User: The target is glutaredoxin 1/glutaredoxin 3 from Marinomonas.

Target sequence: MAEYILYGDDACLFCRRAREVLDEHQIDFTFIDVLQECISKSALSKIVGHEVYTLPQVFKGDNYLGGYHELQKSFQII

Starting nanobody, numbered sequentially like the target: QVQLVETGGGLVQPGGSLKLSCAASGSVSSIVLMGWYRQAPGKQRELVATMIRNVPIFSEDSVKGRFTISRDNAKNTVYLQMNSLKPEDTAVYYCNALRPGRNNERYWGQGTQVTVSS

The two are predicted to dock like this:
């Protein structure tokens, strides 16, 4: 079941990198394009529950993970 | 699979109001958004409003000022309250839902006709 949800823009570099990270780990995800769905920065901040300034914004189920760096760190063993 | 059923369309005079309903059934627990598109004759289907995680999203400010979207999560139903209707709002209104996946699955209802005419 695909529990990862990414809000982003297809032209955004970190949005592409986030999807590549998930693909490398064979994890299914949903990508919601903020331009296609008309999601403003203000609307995305409401979806997240606090003000955000970057793309992507990543969820696992109902759990907010953060942006690209937070996603990338979740797959590192340190 | 997800099935979507729209109700509430009809004929109304300019300035009037209508409330559309869309009930989702089937595998509804995985739906990430539900919303409304519309298609006027000879035009492409266009977004009207979407509800994502209880956050309403509208395609333009003029619709936002006249339309309200709401959701009853217990019934998996989304509503579109349309006020101050204009002839240019005449269209078939389609409910849609997005189900997660690598290539997101978008589901459509059969549509409900809204006609605004004096």
């Amino acid at each position: 079941m695909a529990e990862y949800i990414l809000y982003g823009d297809d032209a955004c570099l970190f949005c592409r990198r986030a999807r590549e990270v998930l693909d490398e780990h064979q994890i299914d995800f949903t990508f919601i394009d903020v331009l296609q769905e008309c999601i403003s920065k203000s609307a995305l901040s409401k979806i997240v529950g606090h003000e955000v300034y970057t793309l992507p914004q990543v969820f696992k189920g109902d759990n907010y993970l953060g942006g690209y760096h937070e996603l990338q760190k979740s797959f590192q063993i340190i | 699979q997800v099935q979507l059923v729209e109700t509430g369309g009809g004929l109304v005079q300019p300035g009037g109001s209508l409330k559309l309903s869309c009930a989702a059934s089937g595998s509804v627990s995985s739906i990430v958004l539900m919303g409304w598109y519309r298609q006027a004759p000879g035009k492409q289907r266009e977004l009207v409003a979407t509800m994502i995680r209880n956050v309403p999203i509208f395609s333009e400010d003029s619709v936002k000022g006249r339309f309200t979207i709401s959701r009853d999560n217990a019934k998996n139903t989304v509503y579109l309250q349309m006020n101050s209707l204009k002839p240019e709002d005449t269209a078939v209104y389609y409910c849609n839902a997005l189900r997660p996946g690598r290539n997101n699955e978008r589901y459509w209802g059969q549509g409900t006709q809204v006609t605004v005419s004096s």

Model: However believable they seem, all the structures and effects on binding here are computed, not measured.

User: The first variant swaps the binder's arginine 53 to leucine. In CDR2, Arg53 rests on target Phe59, hydrogen-bonds to the Gly61 backbone and forms a salt bridge with Asp62. What happens?

Model: The modelled interaction gets weaker, so the starting design remains the template. Leu53 holds no lasting contact, and new ones from binder Ile57 and Phe58 don't compensate. Leucine probably lacks the reach and charge this site favors.

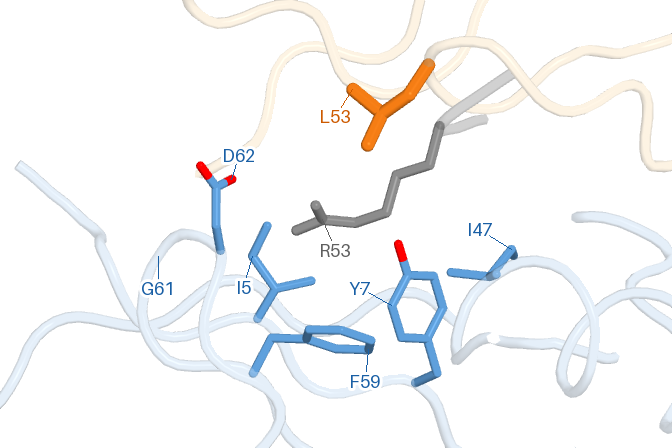
Arginine 53 to leucine near target Phe59, Gly61 and Asp62, with the old side chain gray, the new one orange and the target blue. Only one of the repeated predictions is pictured each time, with dashes for its possible hydrogen bonds; the description keeps to bonds found in a majority of the models.

User: What about isoleucine 52 to phenylalanine, isoleucine 57 to tyrosine, leucine 98 to glutamate and glycine 101 to valine? In CDR2, Ile52 nestles against target Tyr7, Ile39 and Ile47, and Ile57 against Cys38. In CDR3, Leu98 grazes target Ile32, and Gly101's backbone hydrogen-bonds to Thr30.

Model: This variant underperforms badly in silico and has no reliable placement on the target. Crowding by the aromatic rings is plausible, but no single swap can be blamed.

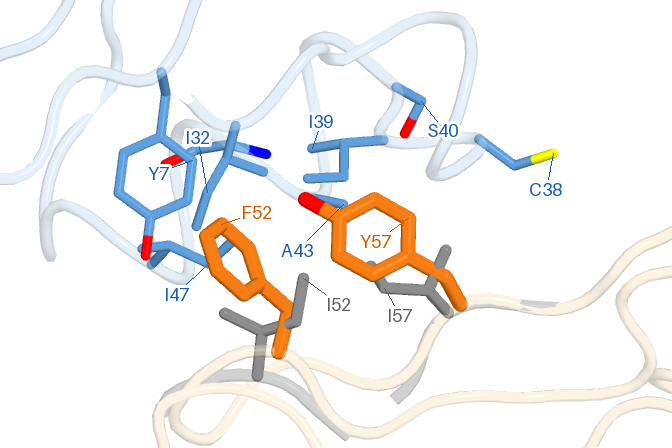
Isoleucine 52 to phenylalanine and isoleucine 57 to tyrosine, overlaid on the template's pose near target Tyr7, Cys38 and Ile39.

User: And arginine 106 to phenylalanine? This CDR3 arginine forms a salt bridge with target Glu37.

Model: The modelled interface is about as good as before, and the template stays. Phe106 only brushes Glu37, while binder Leu98 settles against target Ile32 and binder Pro100 shifts from target Thr30 to Ile5. The salt bridge seems dispensable, or these contacts offset its loss.

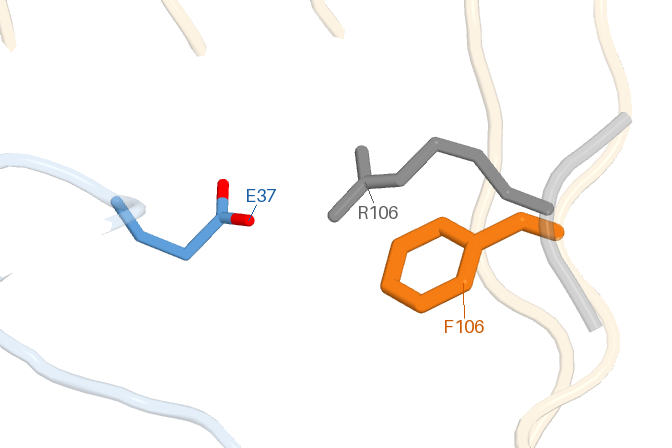
Arginine 106 to phenylalanine beside target Glu37.

User: Next come leucine 33 to threonine, isoleucine 57 to serine, glycine 101 to leucine and asparagine 104 to glycine. Leu33, in CDR1, leans on target Glu37, Ile57 meets Cys38, and Gly101 and Asn104 hydrogen-bond to Thr30 and the Phe31 backbone respectively.

Model: Together they are predicted to destabilize the complex severely, leaving no trustworthy arrangement to inspect. Shrinking two hydrophobic side chains while disturbing CDR3 may remove too much support at once.

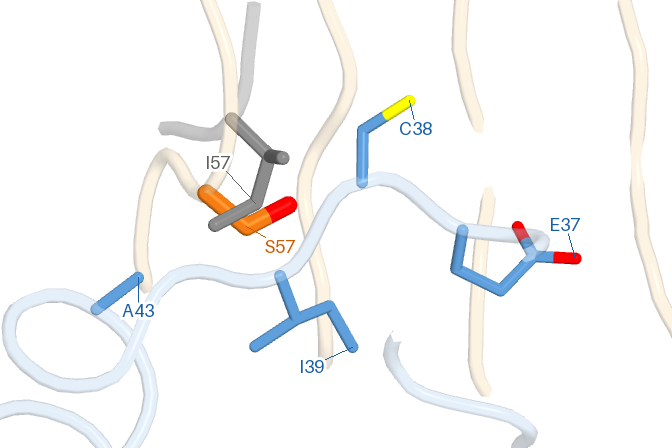
Isoleucine 57 to serine near target Glu37, Cys38, Ile39 and Ala43.

User: How does arginine 102 to serine fare? In CDR3, Arg102 pairs with target Asp23 and Asp28.

Model: The modelled interaction is essentially unchanged, and the swap isn't kept. Ser102 just skims target Asp28 and Phe29, and binder Pro100 picks up target Glu3. The lost salt bridges may be worth little because water competes for exposed charges.

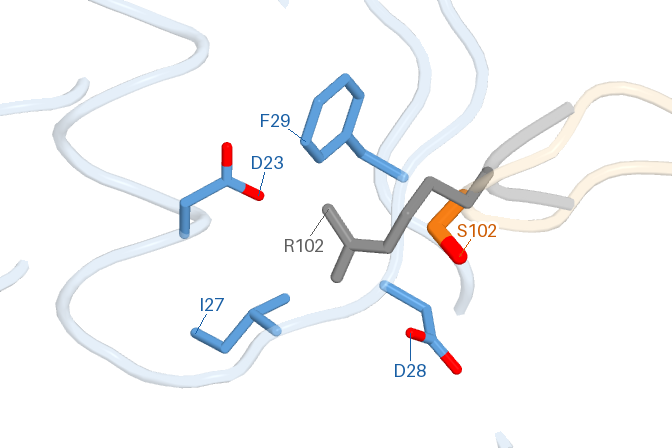
Arginine 102 to serine near target Asp23, Asp28 and Phe29.

User: Suppose we combine isoleucine 52 to methionine, isoleucine 57 to glycine, leucine 98 to phenylalanine and arginine 102 to phenylalanine. The old residues meet, in order, the target's Tyr7 patch, Cys38, Ile32 (lightly) and the two aspartates.

Model: The modelled interface deteriorates sharply, and the binder's position becomes uncertain. Every variant altering Ile57 so far has fared this way, though always with other swaps present.

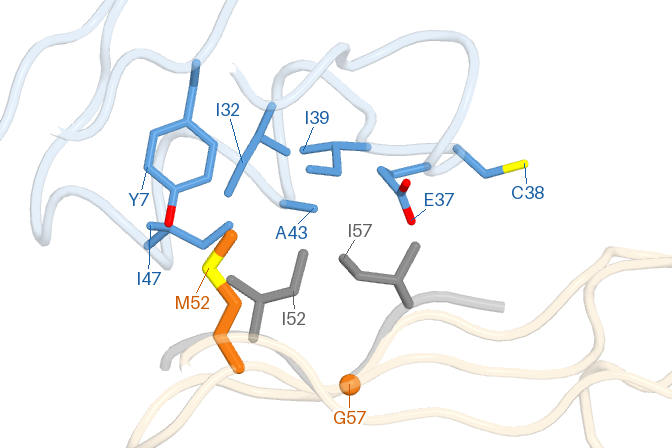
Isoleucine 52 to methionine and isoleucine 57 to glycine, superimposed on the template's pose near target Tyr7, Cys38 and Ile47.

User: What of isoleucine 52 to valine, phenylalanine 58 to leucine, glycine 101 to phenylalanine and arginine 102 to tyrosine? Phe58, in CDR2, has no regular partner. The others touch the target's Tyr7 patch, Thr30 and the aspartates.

Model: The set underperforms in silico. Val52 keeps target Tyr7 and Ile47 but loses Ile39. The new CDR3 rings make only glancing contact around target Phe29, and the Thr30 hydrogen bond and Arg102's salt bridges disappear. These losses may add up, but their shares are unknown.

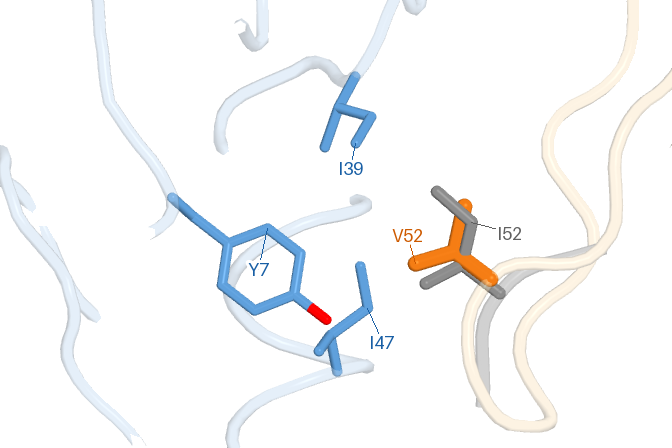
Isoleucine 52 to valine among target Tyr7, Ile39 and Ile47.

User: And valine 32 to methionine? This CDR1 valine sits against target Ile5.

Model: It performs on a par with the template in silico and isn't adopted. Met32 keeps Ile5 and also reaches target Ile32, so this hydrophobic strand surface apparently accepts extra length without rewarding it.

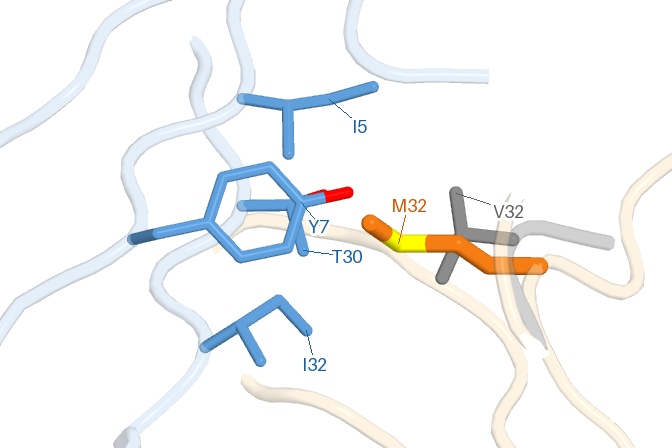
Valine 32 to methionine near target Ile5 and Ile32.

User: What does isoleucine 57 to tryptophan do alone, where Ile57 meets target Cys38?

Model: The modelled interaction gets much weaker, with no dependable binding geometry. Here position 57 is responsible by itself. Alongside the tyrosine, serine and glycine variants, this suggests that the spot beside Cys38 suits a medium-sized aliphatic side chain.

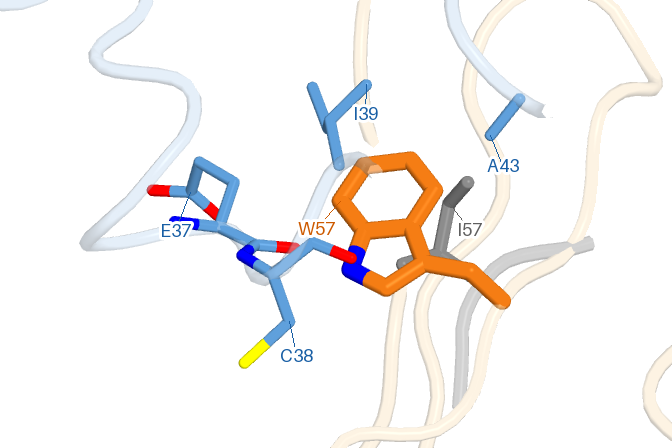
Isoleucine 57 to tryptophan, placed on the template's pose near target Cys38, Ile39 and Ala43.

User: How about glutamate 105 to proline? Glu105 is in CDR3 and makes no sustained target contact.

Model: That swap is predicted to stabilize the complex, and the variant becomes the template. Pro105 doesn't engage the target either, but binder Arg102 gains a backbone hydrogen bond with target Asp28 and contact with Phe29, while binder Pro100 loosens from Thr30. Proline restricts the backbone, which may hold the loop in a useful shape.

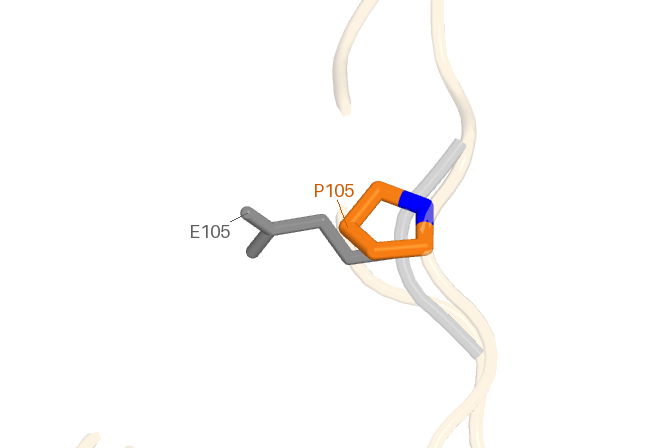
Glutamate 105 to proline, with no target residue near enough to draw.

User: Now isoleucine 52 to tryptophan, against target Tyr7, Ile39 and Ile47?

Model: The modelled interface deteriorates. Trp52 hydrogen-bonds to Tyr7 and still touches Ile47, but loses Ile39, and binder Arg53 lets go of target Phe59 and Gly61. The large ring probably displaces its neighbor, costing more than the new bond returns.

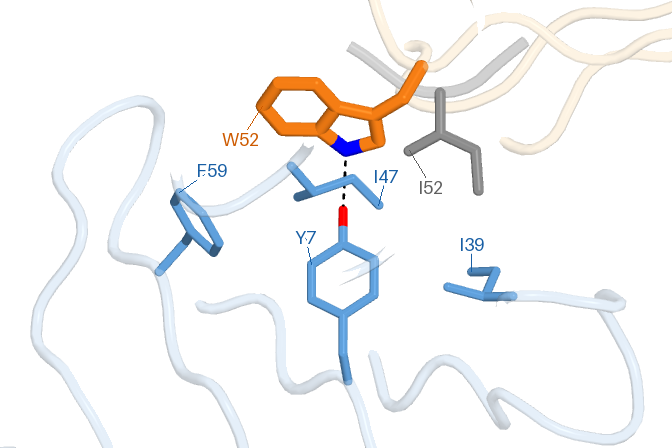
Isoleucine 52 to tryptophan near target Tyr7, Ile39, Ile47 and Phe59.

User: Take valine 32 to isoleucine, threonine 50 to aspartate, arginine 53 to lysine and glycine 101 to alanine. Val32 touches target Ile5, Thr50 in CDR2 grazes Glu37, Arg53 holds Phe59, Gly61 and Asp62, and Gly101 bonds to Thr30.

Model: The modelled interaction weakens, so the template stands. The Ile5 and Thr30 contacts survive, and Lys53 keeps Phe59 and Asp62 but not Gly61. Asp50 brings a negative charge close to target Glu37, and binder Arg102 loses its backbone bonds with target Asp28 and Phe29. Repulsion and lost hydrogen bonds could both contribute.

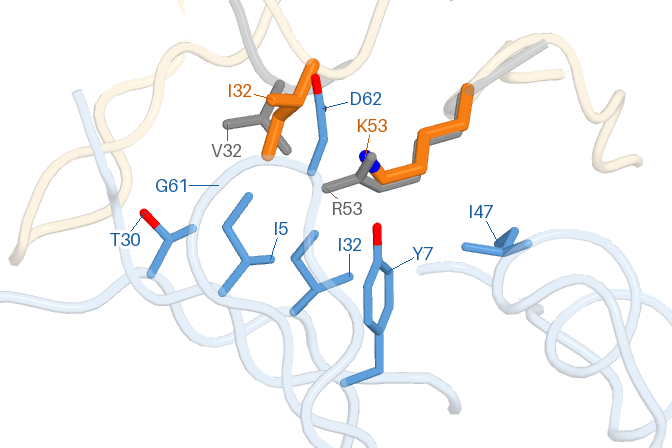
Arginine 53 to lysine and valine 32 to isoleucine near target Ile5, Gly61 and Asp62.

User: What about asparagine 104 to proline? Asn104 now lies against target Thr30 and hydrogen-bonds to the Phe31 backbone.

Model: The modelled interface improves, making this the new template. Pro104 rests on Phe31, binder Gly101 gains a backbone-to-backbone hydrogen bond with that same residue, and binder Val32 reaches target Ile32. Binder Arg102 releases target Asp28. A second proline may help align CDR3 with the target's strand, outweighing the lost bonds.

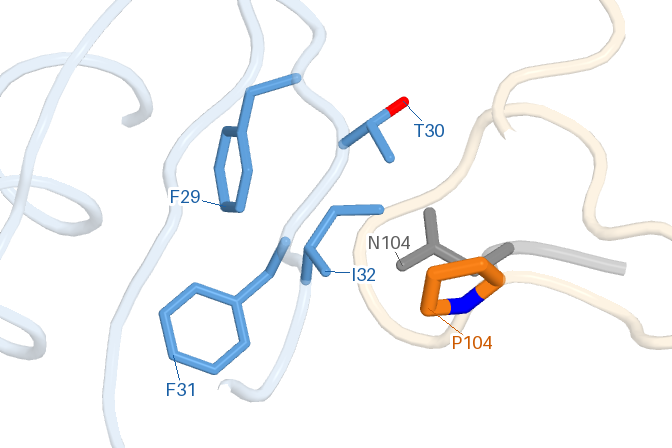
Asparagine 104 to proline beside target Thr30 and Phe31.

User: Next are leucine 33 to isoleucine, isoleucine 52 to valine, asparagine 54 to glycine and proline 100 to alanine. Leu33 touches target Glu37, Ile52 meets the Tyr7 patch, Asn54 in CDR2 has no fixed partner, and Pro100 skims target Ala2 and Thr30.

Model: This combination outperforms the template in silico and replaces it. Ile33 touches Glu37 and takes over target Ile32 from binder Val32. Val52 keeps Tyr7, Ile39 and Ile47, Gly54 stays free, and Ala100 brushes Thr30. Better packing at 33 or an easier turn at 54 might explain it, but neither is isolated.

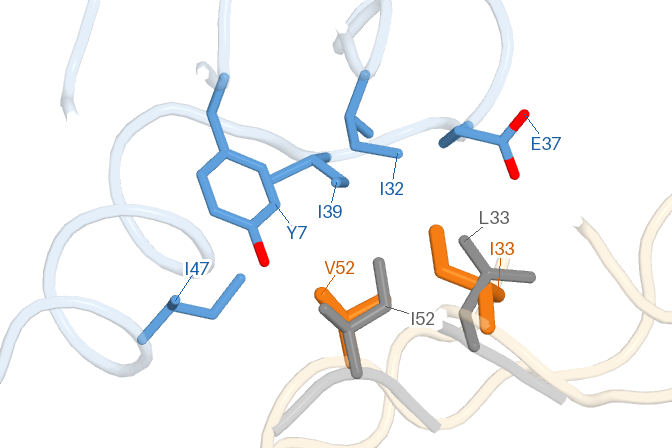
Isoleucine 52 to valine and leucine 33 to isoleucine near target Tyr7, Ile32, Glu37 and Ile47.

User: And arginine 99 to glutamate, at a CDR3 position without a persistent target contact?

Model: The predicted stability of the complex hardly moves, and Arg99 stays. Glu99 finds no partner either, which probably explains why reversing the charge matters so little.

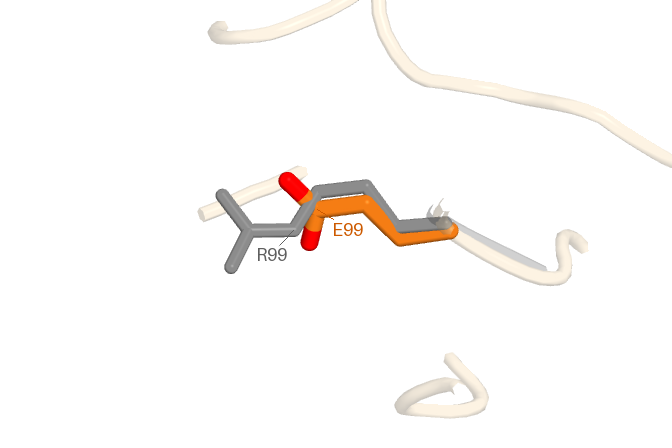
Arginine 99 to glutamate, with no target residue within drawing range.

User: What happens with isoleucine 33 to aspartate? Ile33 lies against target Ile32 and Glu37.

Model: It is predicted to destabilize the complex greatly. Asp33 retains only a faint touch on Ile32, and a new contact between binder Ile57 and target Ala43 doesn't rescue it. A carboxylate likely suits neither the hydrophobic Ile32 nor the negative Glu37.

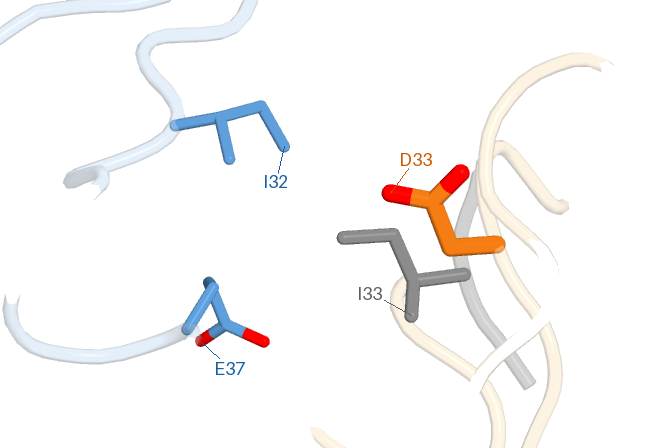
Isoleucine 33 to aspartate beside target Ile32 and Glu37.

User: How about arginine 102 to leucine? Arg102 now pairs with target Asp23 and meets Phe29 through both packing and a backbone hydrogen bond.

Model: The modelled interaction holds level, so the template is retained. Leu102 still rests on Phe29, but the salt bridge and backbone bond go, as does binder Gly101's bond to target Phe31. Binder Arg53 gains a hydrogen bond to target Tyr7. As with serine, the charge at 102 appears optional.

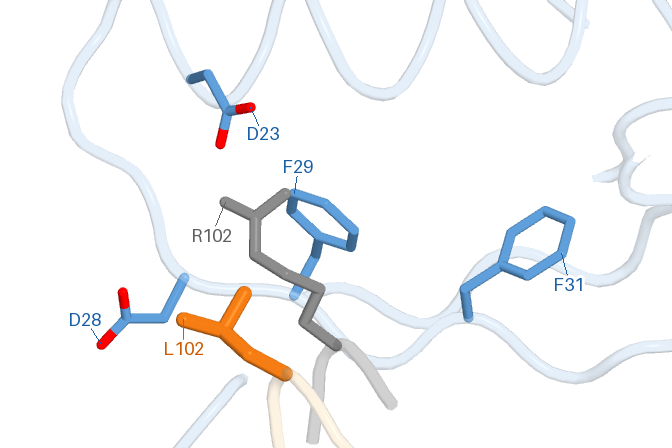
Arginine 102 to leucine near target Asp23, Phe29 and Phe31.

User: Consider isoleucine 33 to glycine, leucine 98 to isoleucine, glycine 101 to arginine and arginine 102 to glutamine. Ile33 contacts target Ile32 and Glu37, which Leu98 also grazes. Gly101 bonds to Thr30 and Phe31, and Arg102 to Asp23 and Phe29.

Model: The variant underperforms by a wide margin in silico, and no convincing complex emerges. Stripping the side chain from 33 and adding bulk at 101 are likely suspects, though their effects can't be separated.

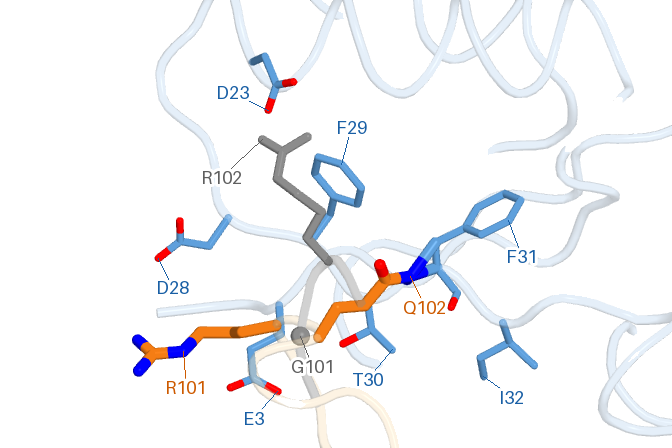
Arginine 102 to glutamine and glycine 101 to arginine near target Asp23, Phe29, Thr30 and Phe31.

User: And valine 28 to threonine, valine 52 to isoleucine, phenylalanine 58 to isoleucine and proline 105 to glutamate? Val52 meets target Tyr7, Ile39 and Ile47. Val28, in CDR1, and the other two have no steady partners.

Model: The modelled interface comes out much the same, and the template stays. Ile52 touches the same trio, and the other three remain unengaged. Binder Gly101 and Pro104 lose target Phe31, perhaps offset by gains at target Thr30, Ile32 and Ala43. The contacts don't establish why giving up Pro105 is tolerated here.

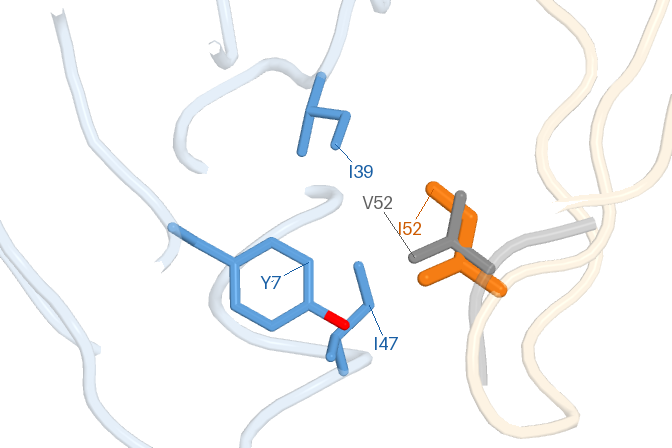
Valine 52 to isoleucine among target Tyr7, Ile39 and Ile47.

User: Which design is best overall?

Model: The current template, which far outperforms the start in silico and has a confidently predicted interface. It carries leucine 33 to isoleucine, isoleucine 52 to valine, asparagine 54 to glycine, proline 100 to alanine, asparagine 104 to proline and glutamate 105 to proline.

Its sequence: QVQLVETGGGLVQPGGSLKLSCAASGSVSSIVIMGWYRQAPGKQRELVATMVRGVPIFSEDSVKGRFTISRDNAKNTVYLQMNSLKPEDTAVYYCNALRAGRNPPRYWGQGTQVTVSS

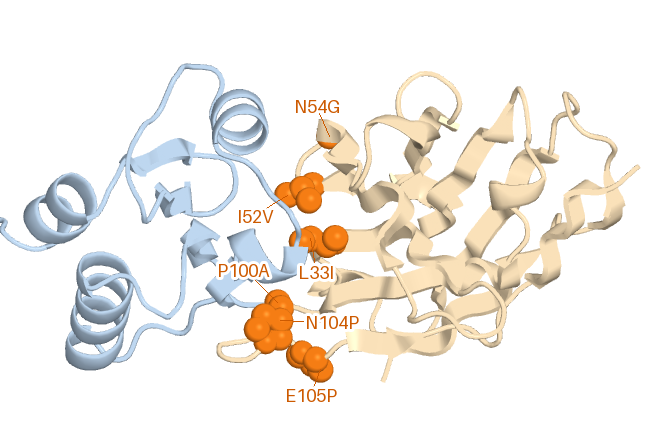
The whole final complex, with the target pale blue, the binder pale orange and side chains that differ from the start as orange spheres.

User: So what does this target want from a binder?

Model: The predictions favor compact aliphatic side chains: isoleucine at binder 33 against target Ile32 and Glu37, valine or isoleucine at 52 against Tyr7, Ile39 and Ile47, and isoleucine at 57, near Cys38. Binder Leu47 on target Cys38 and Val55 on target Lys46 and Ile47 add packing, though neither was varied. Arginine is preferred at 53, where it reaches target Phe59, Gly61 and Asp62.

In CDR3, they favor backbone hydrogen bonds along target Phe29 to Phe31, with glycine at 101 and prolines at 104 and, less certainly, 105. Every variant replacing Gly101 underperforms in silico, though none changes it alone. The charges at 99, 102 and 106 seem to matter little individually.

The predictions argue against tryptophan at 52 or 57, leucine at 53, and negative charge near target Glu37, most clearly at binder position 33.